# Reading a Minibinder's Interface, One Mutant at a Time

Let's start with the surface. The target is a phage tail protein from Clostridia, and the binder covers a patch built from strands, loops and short helical stretches. Much of it is greasy, with a few polar landmarks, including an arginine and some asparagines. Every structure and every binding effect in this talk was computed; nothing was measured.

Target: MDGVSNKVIDYSVYVRDNGKATKMGDTTSVTLPSIEMLTDTIKGSGISGEIDVPTLGQIGSMETEIAIRVSNEKYGTLVSANELEYRWVTDVLDPSTGKVSTVSHKAFLKVIPKKHEEGKLESGAAQDGKVTYEVLAYKRIINGNEILNVDKLNGIYAINGVNLLESVSSNL

The binder is a 64-residue helical minibinder.

Starting binder: SEEEEEERKFYATKRESKRIARRLYKKGIISEEMLEATLKVLNMLEVEDFPDLKMIFVLLKALQ

Backbone model:
Amino acid sequence: MDGVSNKVIDYSVYVRDNGKATKMGDTTSVTLPSIEMLTDTIKGSGISGEIDVPTLGQIGSMETEIAIRVSNEKYGTLVSANELEYRWVTDVLDPSTGKVSTVSHKAFLKVIPKKHEEGKLESGAAQDGKVTYEVLAYKRIINGNEILNVDKLNGIYAINGVNLLESVSSNL
Amino acid sequence: SEEEEEERKFYATKRESKRIARRLYKKGIISEEMLEATLKVLNMLEVEDFPDLKMIFVLLKALQ
Repeated sequence: MDGVSNKVIDYSVYVRDNGKATKMGDTTSVTLPSIEMLTDTIKGSGISGEIDVPTLGQIGSMETEIAIRVSNEKYGTLVSANELEYRWVTDVLDPSTGKVSTVSHKAFLKVIPKKHEEGKLESGAAQDGKVTYEVLAYKRIINGNEILNVDKLNGIYAINGVNLLESVSSNL
Repeated sequence: SEEEEEERKFYATKRESKRIARRLYKKGIISEEMLEATLKVLNMLEVEDFPDLKMIFVLLKALQ
């Protein structure tokens, strides 16, 4: 990447149900999923002649979090969501030309709601509720290109559309 | 700073991920198509995509 800065211009959150996407208003932030790498977890995996592939435990627990300004009728939609879609746009500044371009991002997540917090009641302040989800599947798209598809339930681990497990299995 | 340390970790992890991917290809564990796909994605990732890089790194390490 040749850009100097990648700042989020804006984002949106959708809850998906039965093929329908409902846009969530009043969100204040979204925390994207991340895995925590532990030294022992990484060392414990090997490639043997018996086709040692990544285990679901080696990816660790993934969480995502959505913060909201105030509880409203769409809060019930968030606390019961099993599919989420995040969309966001970042900018990239080319320092040699001063030209700004945009990068379009999407993430599709299969989730289980894990914890919800109603927030704080304080006169004149935002309530600051939030919902935390365990992430079971994560698909990442940059400028319309699928870069990563991890689905722990279905054993899918694809990079740029190429399934890692298929690549290993085909050598049997 | 913490931001500078995070950036250093990102680039170190990206470099190591590329090395692992090439090693797996050299050993015949992954195909040329998988190597090219992996390197393409690694080259697209920026510091704010560190969570995606970590996922790729773990997957590659598991195959070593």

Two binder helices did most of the work. On helix 2, M34, A37, T38, V41 and M44 ran along the target's I142, I147, I159, V162 and L164. On helix 3, F57 and V58 met the target's M37, while M55 sat among I35, M62, Y138 and L148. D49 and D52 both formed salt bridges with the target's R140. This was our first lead.

## F57→L + A62→Q

The first mutant changed two helix 3 residues. Judged against the current lead, F57→L + A62→Q was predicted to confer much diminished binding to the target. F57 had rested against the target's M37, and A62 against P54. With L57 and Q62, the model could no longer place the binder reliably. Glutamine's polar end was probably a poor match for the greasy surroundings of position 62, but the pair can't be separated. The lead stayed put.

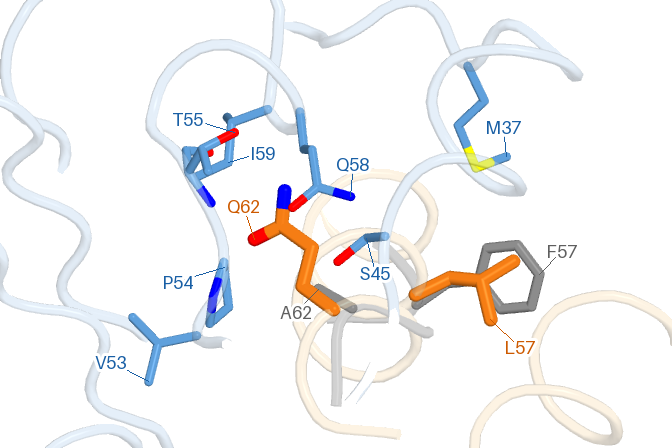
F57→L and A62→Q near the target's M37, P54 and I59, with old side chains in gray, new ones in orange and target residues in blue. Here and below, any dashes link polar atoms that lie close in one sampled model; the text goes by what most predictions agree on, which may be fewer bonds.

## M34→A + A62→G

Next, both positions were trimmed. With M34→A + A62→G in place, predicted binding to the target was about the same as for the current lead. M34 had covered the target's V162, N163, L164 and S167; A34 kept only faint contact with V162 and L164. G62 lightly touched P54, T55 and L56. The hydrogen bond from S31's backbone to S167 disappeared, while L63 picked up L56. The contacts don't explain why so much loss cost so little. The lead was unchanged.

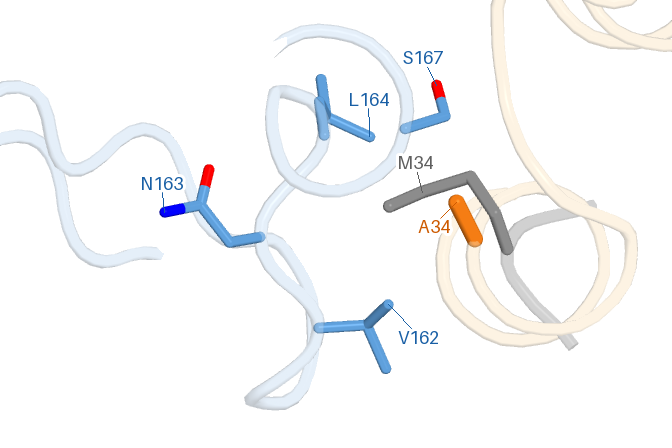
M34→A beside the target's V162, N163, L164 and S167.

## M34→F + A62→V

The same two positions came up again, this time with larger side chains. The M34→F + A62→V mutant was predicted to bind the target more avidly than the current lead. F34 kept V162, N163 and L164 and added I159, though it gave up S167. V62 left P54 and settled against M37. Elsewhere, P51 gained L32 and M44 lost I142. The extra hydrophobic surface probably helped, though we can't say which mutation mattered more. Both were carried forward, so the current lead now had F34 and V62.

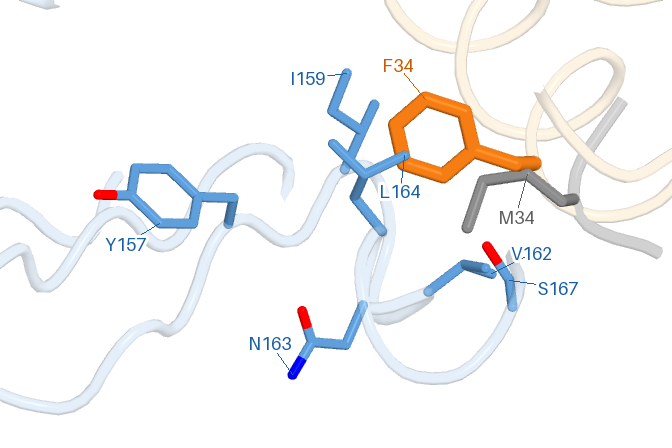
M34→F among the target's I159, V162, N163 and L164.

## T38→V + K40→Y

Now two more helix 2 residues. If the binder were given T38→V + K40→Y, it would likely bind the target no differently. V38 stayed against the target's I159, just as T38 had. K40 had only brushed N160, whereas Y40 rested firmly on it. M44 regained I142 and D52 reached I147. So there were more contacts but no predicted gain, a useful warning against simply counting them. The lead kept T38 and K40.

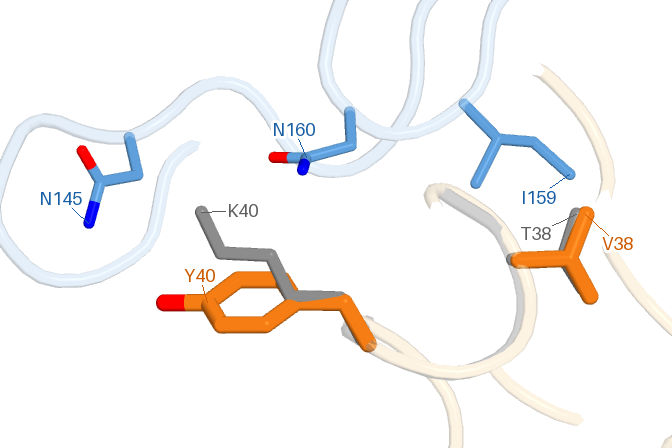
T38→V and K40→Y near the target's I159 and N160.

## V58→L + L59→V

This mutant swapped two neighbors on helix 3. The quality check passed, and the predicted affinity flag for V58→L + L59→V read down, by a wide margin. L58 held I35 and I59 but lost the target's M37. V59 kept Y157 but lost L164. Farther off, I29 and L63 both let go of I51, although F34 gained Y157. The total hydrophobic content was the same, so the likely problem was where the bulk sat. The lead stood.

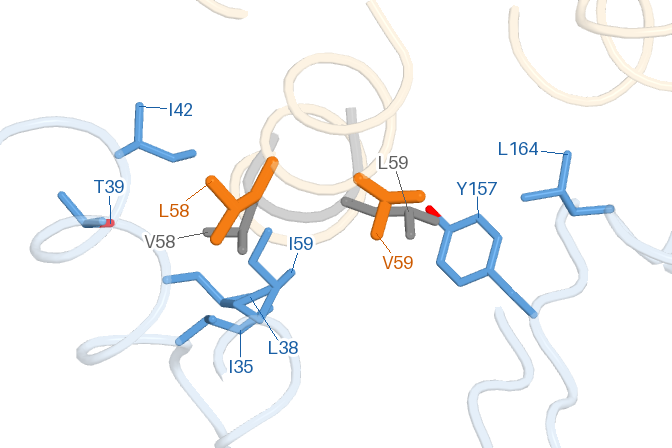
V58→L and L59→V near the target's I35, I59, Y157 and L164.

## Y11→E + F34→L

Here one mutation was far from the interface and one was in it. The Y11→E + F34→L mutant showed essentially unchanged predicted binding to the target. Position 11, on helix 1, had no steady target contact before or after. L34 kept V162 and L164, gained S167, and lost I159 and N163. M44 and D52 gained I142 and I147 respectively, while P51 lost L32 and I56 lost I159. Leucine is still hydrophobic, which may be why position 34 tolerated it. F34 remained in the lead.

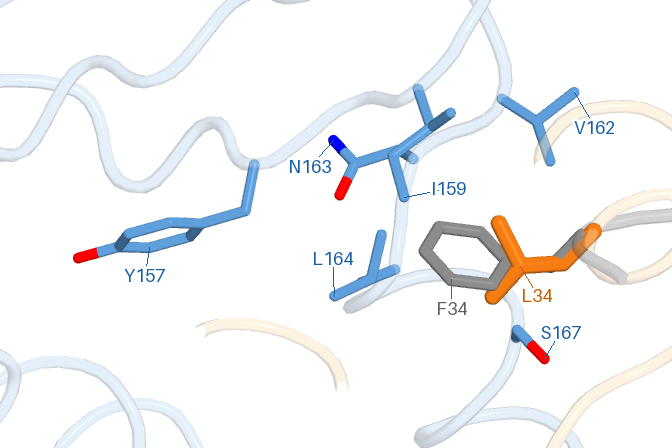
F34→L beside the target's I159, V162, L164 and S167.

## V41→S + D49→Y

This pair touched the middle of helix 2 and the loop after it. Judged against the current lead, V41→S + D49→Y was predicted to confer far weaker binding to the target. V41 had nestled among I147, I159 and N160, and D49 had made a salt bridge with R140. Neither replacement gave a dependable pose. Tyrosine carries no negative charge, so it couldn't have kept that salt bridge, which may be part of the story. Both original residues stayed.

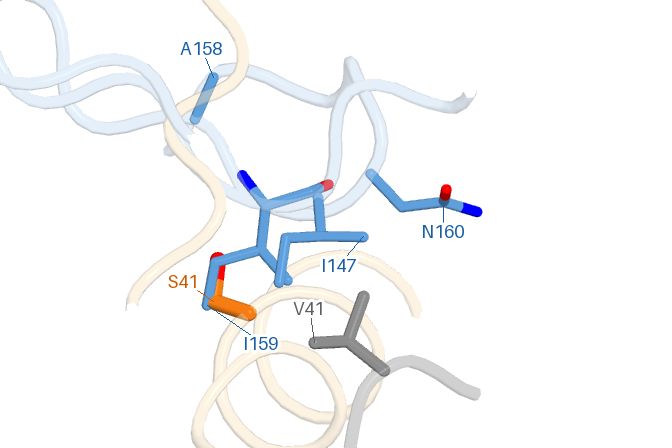
V41→S near the target's I147, I159 and N160, laid onto the earlier design's pose.

## F34→K + L63→F

Back to position 34, now with a charge, alongside a change near the end of helix 3. With F34→K + L63→F in place, predicted binding to the target was much weaker than for the current lead. F34 had faced I159, V162, N163 and L164; L63 had faced I51 and L164. The model found no trustworthy arrangement for the new pair. A charged lysine was probably unwelcome among those hydrophobic target residues, but F63 may share the blame. F34 and L63 were kept.

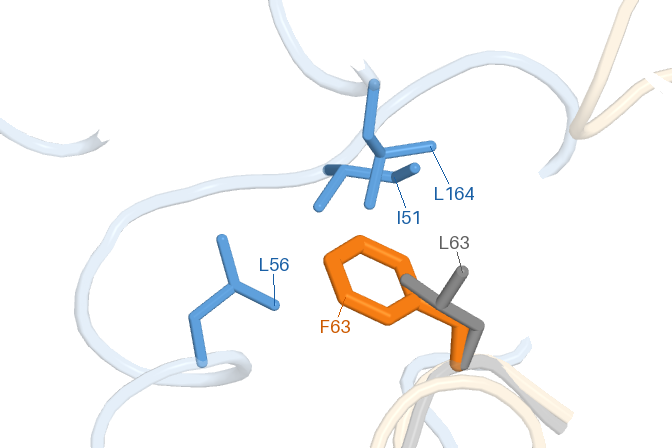
L63→F near the target's I51, L56 and L164, laid onto the earlier design's pose.

## L45→V + Q64→K

These two looked peripheral. The L45→V + Q64→K mutant was predicted to bind the target far less avidly than the current lead. L45 had only grazed I142 and I147, and V45 grazed I147 alone. Q64 had skimmed the target's K43, G44 and S45; K64 had no steady contact. The whole pose shifted, and E46 and P51 lost their packing against N6 and L32. A second lysine near K43 would add like charge, one possible reason for the drop. The lead was unchanged.

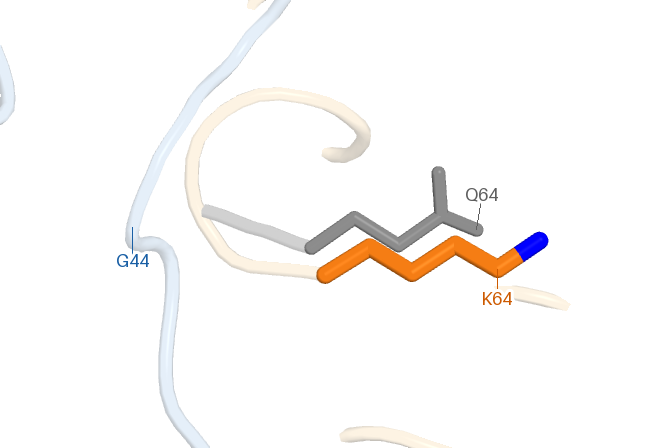
Q64→K near the target's G44.

## E46→V + P51→W

Two positions at the loop and the start of helix 3 came next. If the binder were given E46→V + P51→W, it would likely bind the target much worse. W51 gained plenty: contact with P33, S34, I35 and Y138, plus a hydrogen bond to the backbone of P33. But V46 lost the hydrogen bond to the target's N6 and only grazed G3, and D52 lost its hydrogen bond to Y138. Valine's side chain can't hydrogen bond, so the loss at N6 was perhaps costly. E46 and P51 stayed.

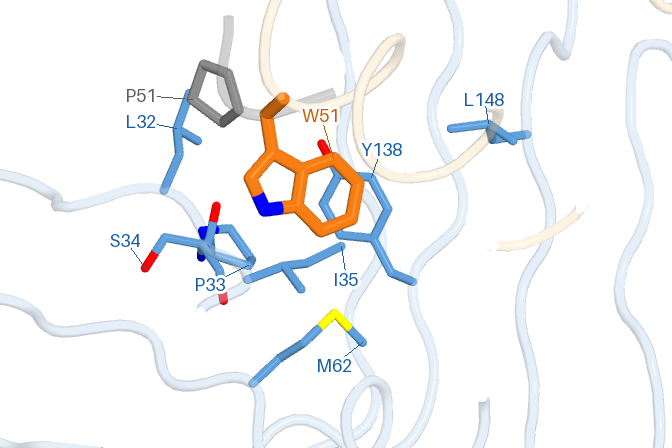
P51→W near the target's P33, S34, I35 and Y138.

## P51→I + L63→M

Position 51 returned with a smaller hydrophobic residue. The quality check passed, and the predicted affinity flag for P51→I + L63→M read flat. I51 moved from the target's L32 to P33, while M63 held both I51 and L164 on the target. L59 gained I59, though E46 lost its packing on N6 and V62 lost M37. Methionine is hydrophobic like leucine, which probably let it stand in at position 63. Neither mutation was adopted.

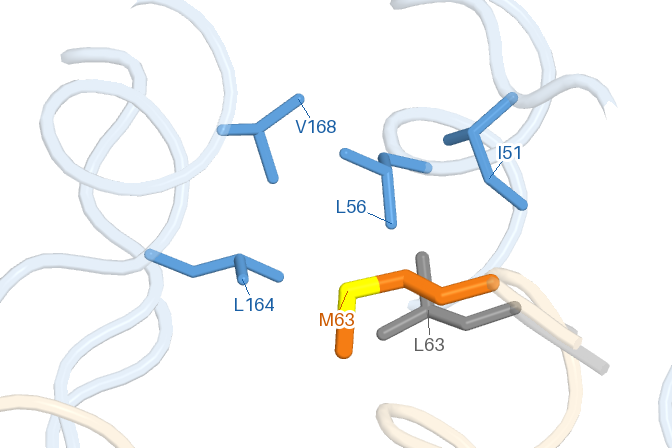
L63→M near the target's I51, L56 and L164.

## K40→Y + E46→R

K40→Y now came with a new partner. The K40→Y + E46→R mutant showed improved predicted binding to the target. Y40 again rested on N160. R46 kept a hydrogen bond to the target's N6 and added contact with V92. M44 gained I142 and D52 gained I147, while P51 lost L32. Those two gains had also appeared in mutants that came out level, so they can't be the whole explanation. Arginine's long, polar side chain may have helped by serving both N6 and V92. Both mutations joined F34 and V62 in the current lead.

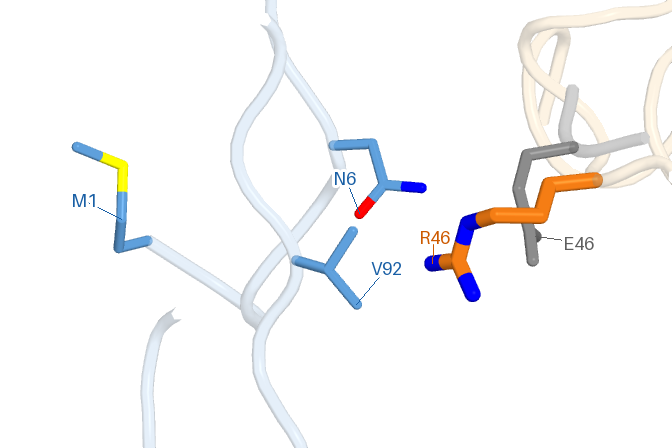
E46→R near the target's N6 and V92.

## R46→W + L59→Q

The new arginine was then replaced, along with a helix 3 leucine. Judged against the current lead, R46→W + L59→Q was predicted to confer greatly diminished binding to the target. R46 had bonded to N6 and touched V92, and L59 had sat against Y157. The model couldn't settle either new side chain. Tryptophan has no positive charge and much less polarity than arginine, which may have suited N6 poorly, though Q59 is equally suspect. R46 and L59 stayed.

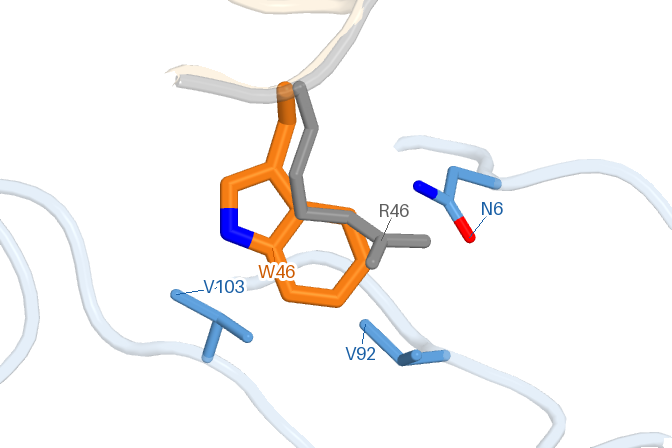
R46→W near the target's N6 and V92, laid onto the earlier design's pose.

## A37→Q + V41→L

Two helix 2 residues were enlarged together. With A37→Q + V41→L in place, predicted binding to the target was far weaker than for the current lead. A37 had been snug against V162, and V41 against I147, I159 and N160. Neither Q37 nor L41 came with a convincing pose. Both are bulkier than what they replaced, so crowding is a fair guess. The lead kept A37 and V41.

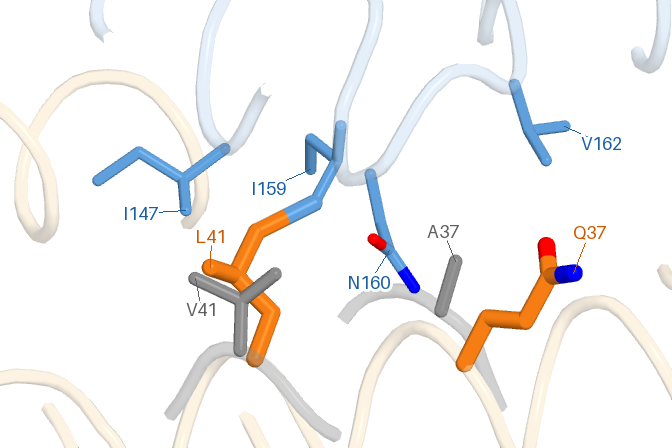
A37→Q and V41→L near the target's I147, I159, N160 and V162.

## I29→L + F34→M

This one restored the original methionine at position 34 and changed a loop residue. The I29→L + F34→M mutant was predicted to bind the target much less avidly than the current lead. I29 had rested on the target's I51, and F34 on I159, V162, N163 and L164; the new pair had no reliable placement. Both swaps were hydrophobic for hydrophobic, and the contacts don't explain so large a fall. I29 and F34 remained.

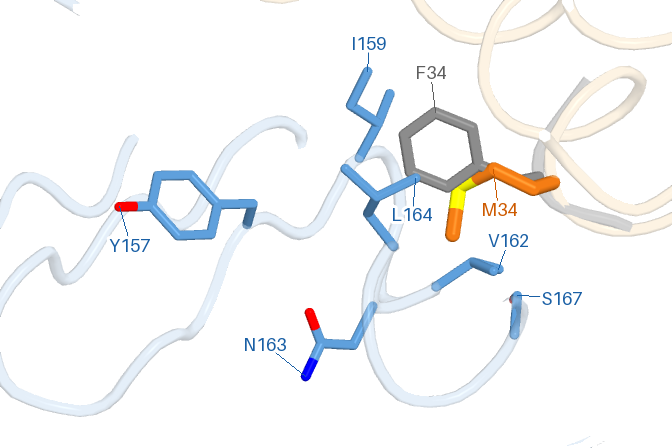
F34→M near the target's I159, V162, N163 and L164, laid onto the earlier design's pose.

## Y40→E + M44→W

Helix 2 again. If the binder were given Y40→E + M44→W, it would likely bind the target much worse. E40 swapped tyrosine's packing on N160 for a hydrogen bond to the same residue. W44 lost I142 and only skimmed I147, although M55 gained P33. Tryptophan's bulk probably fitted poorly where methionine had sat, but E40 can't be cleared. Y40 and M44 stayed.

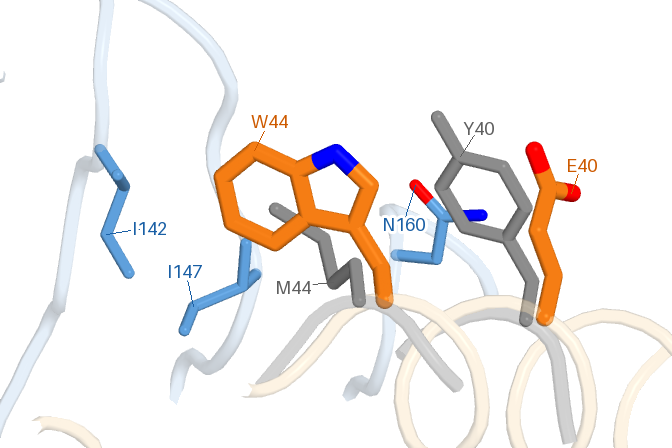
Y40→E and M44→W near the target's I142, I147 and N160.

## P51→D + L63→I

Finally, positions 51 and 63 changed together once more. The quality check passed, and the predicted affinity flag for P51→D + L63→I read flat. P51 had barely met P33; D51 made a hydrogen bond to the target's S34. I63 held I51 and L164, as leucine had. K54 gained M37, and V62 traded I59 for T55. Isoleucine matches leucine in size and greasiness, a likely reason it was tolerated. The current lead stood.

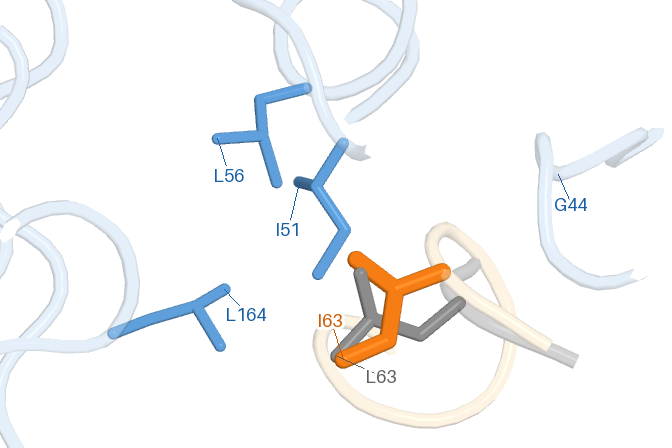
L63→I near the target's I51, L56 and L164.

## Where the design ended

The overall best was therefore the mutant carrying M34→F, K40→Y, E46→R and A62→V, predicted to bind far better than the starting binder.

Final binder: SEEEEEERKFYATKRESKRIARRLYKKGIISEEFLEATLYVLNMLRVEDFPDLKMIFVLLKVLQ

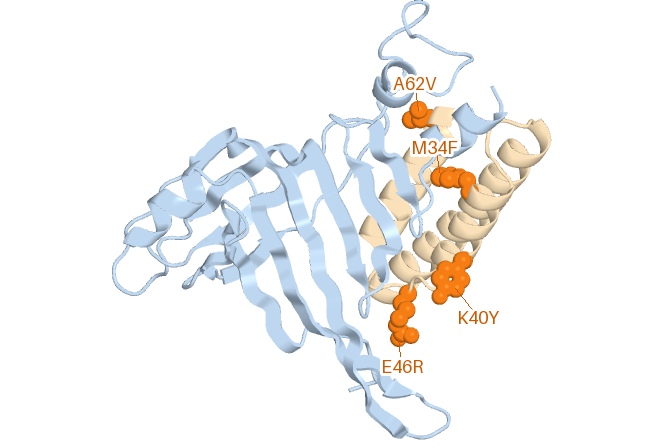
The whole final complex, with the target in pale blue, the binder in pale orange and the side chains that differ from the start as orange spheres.

## What this target wants from a binder

The predictions favor a hydrophobic stripe along helix 2, facing the target's I142, I147, I159, V162 and L164. At position 34, phenylalanine was in the best design, and leucine came out level with it. Lysine fell far behind, in company with another mutation. Methionine did too, despite having served in the start, so this position depends on its partners. Valine is the safer choice at 41: serine and leucine both appeared in much weaker pairs. Small A37 and flexible M44 are also worth keeping, though their replacements were never tested alone.

On helix 3, the predictions favor keeping F57, V58 and L59 as they are, with a modest hydrophobic residue at 62. Position 63 accepted leucine, methionine or isoleucine; phenylalanine was seen only in a failing pair. Position 51 was forgiving of isoleucine and aspartate, while tryptophan's many contacts came with a large predicted loss, alongside E46→V.

The polar spots need matching chemistry. Position 46 favored a side chain able to hydrogen bond with the target's N6, with arginine in the best design and valine and tryptophan both in much weaker pairs. D49 and D52 pair their negative charge with R140, and it seems wise to leave them alone. Tyrosine at 40 suits N160, but it brought no predicted gain beside T38→V, so its own contribution remains open.

What to avoid, then, is polar or charged groups in the greasy stripe, extra bulk where the fit is already close, and trust in contact gains alone.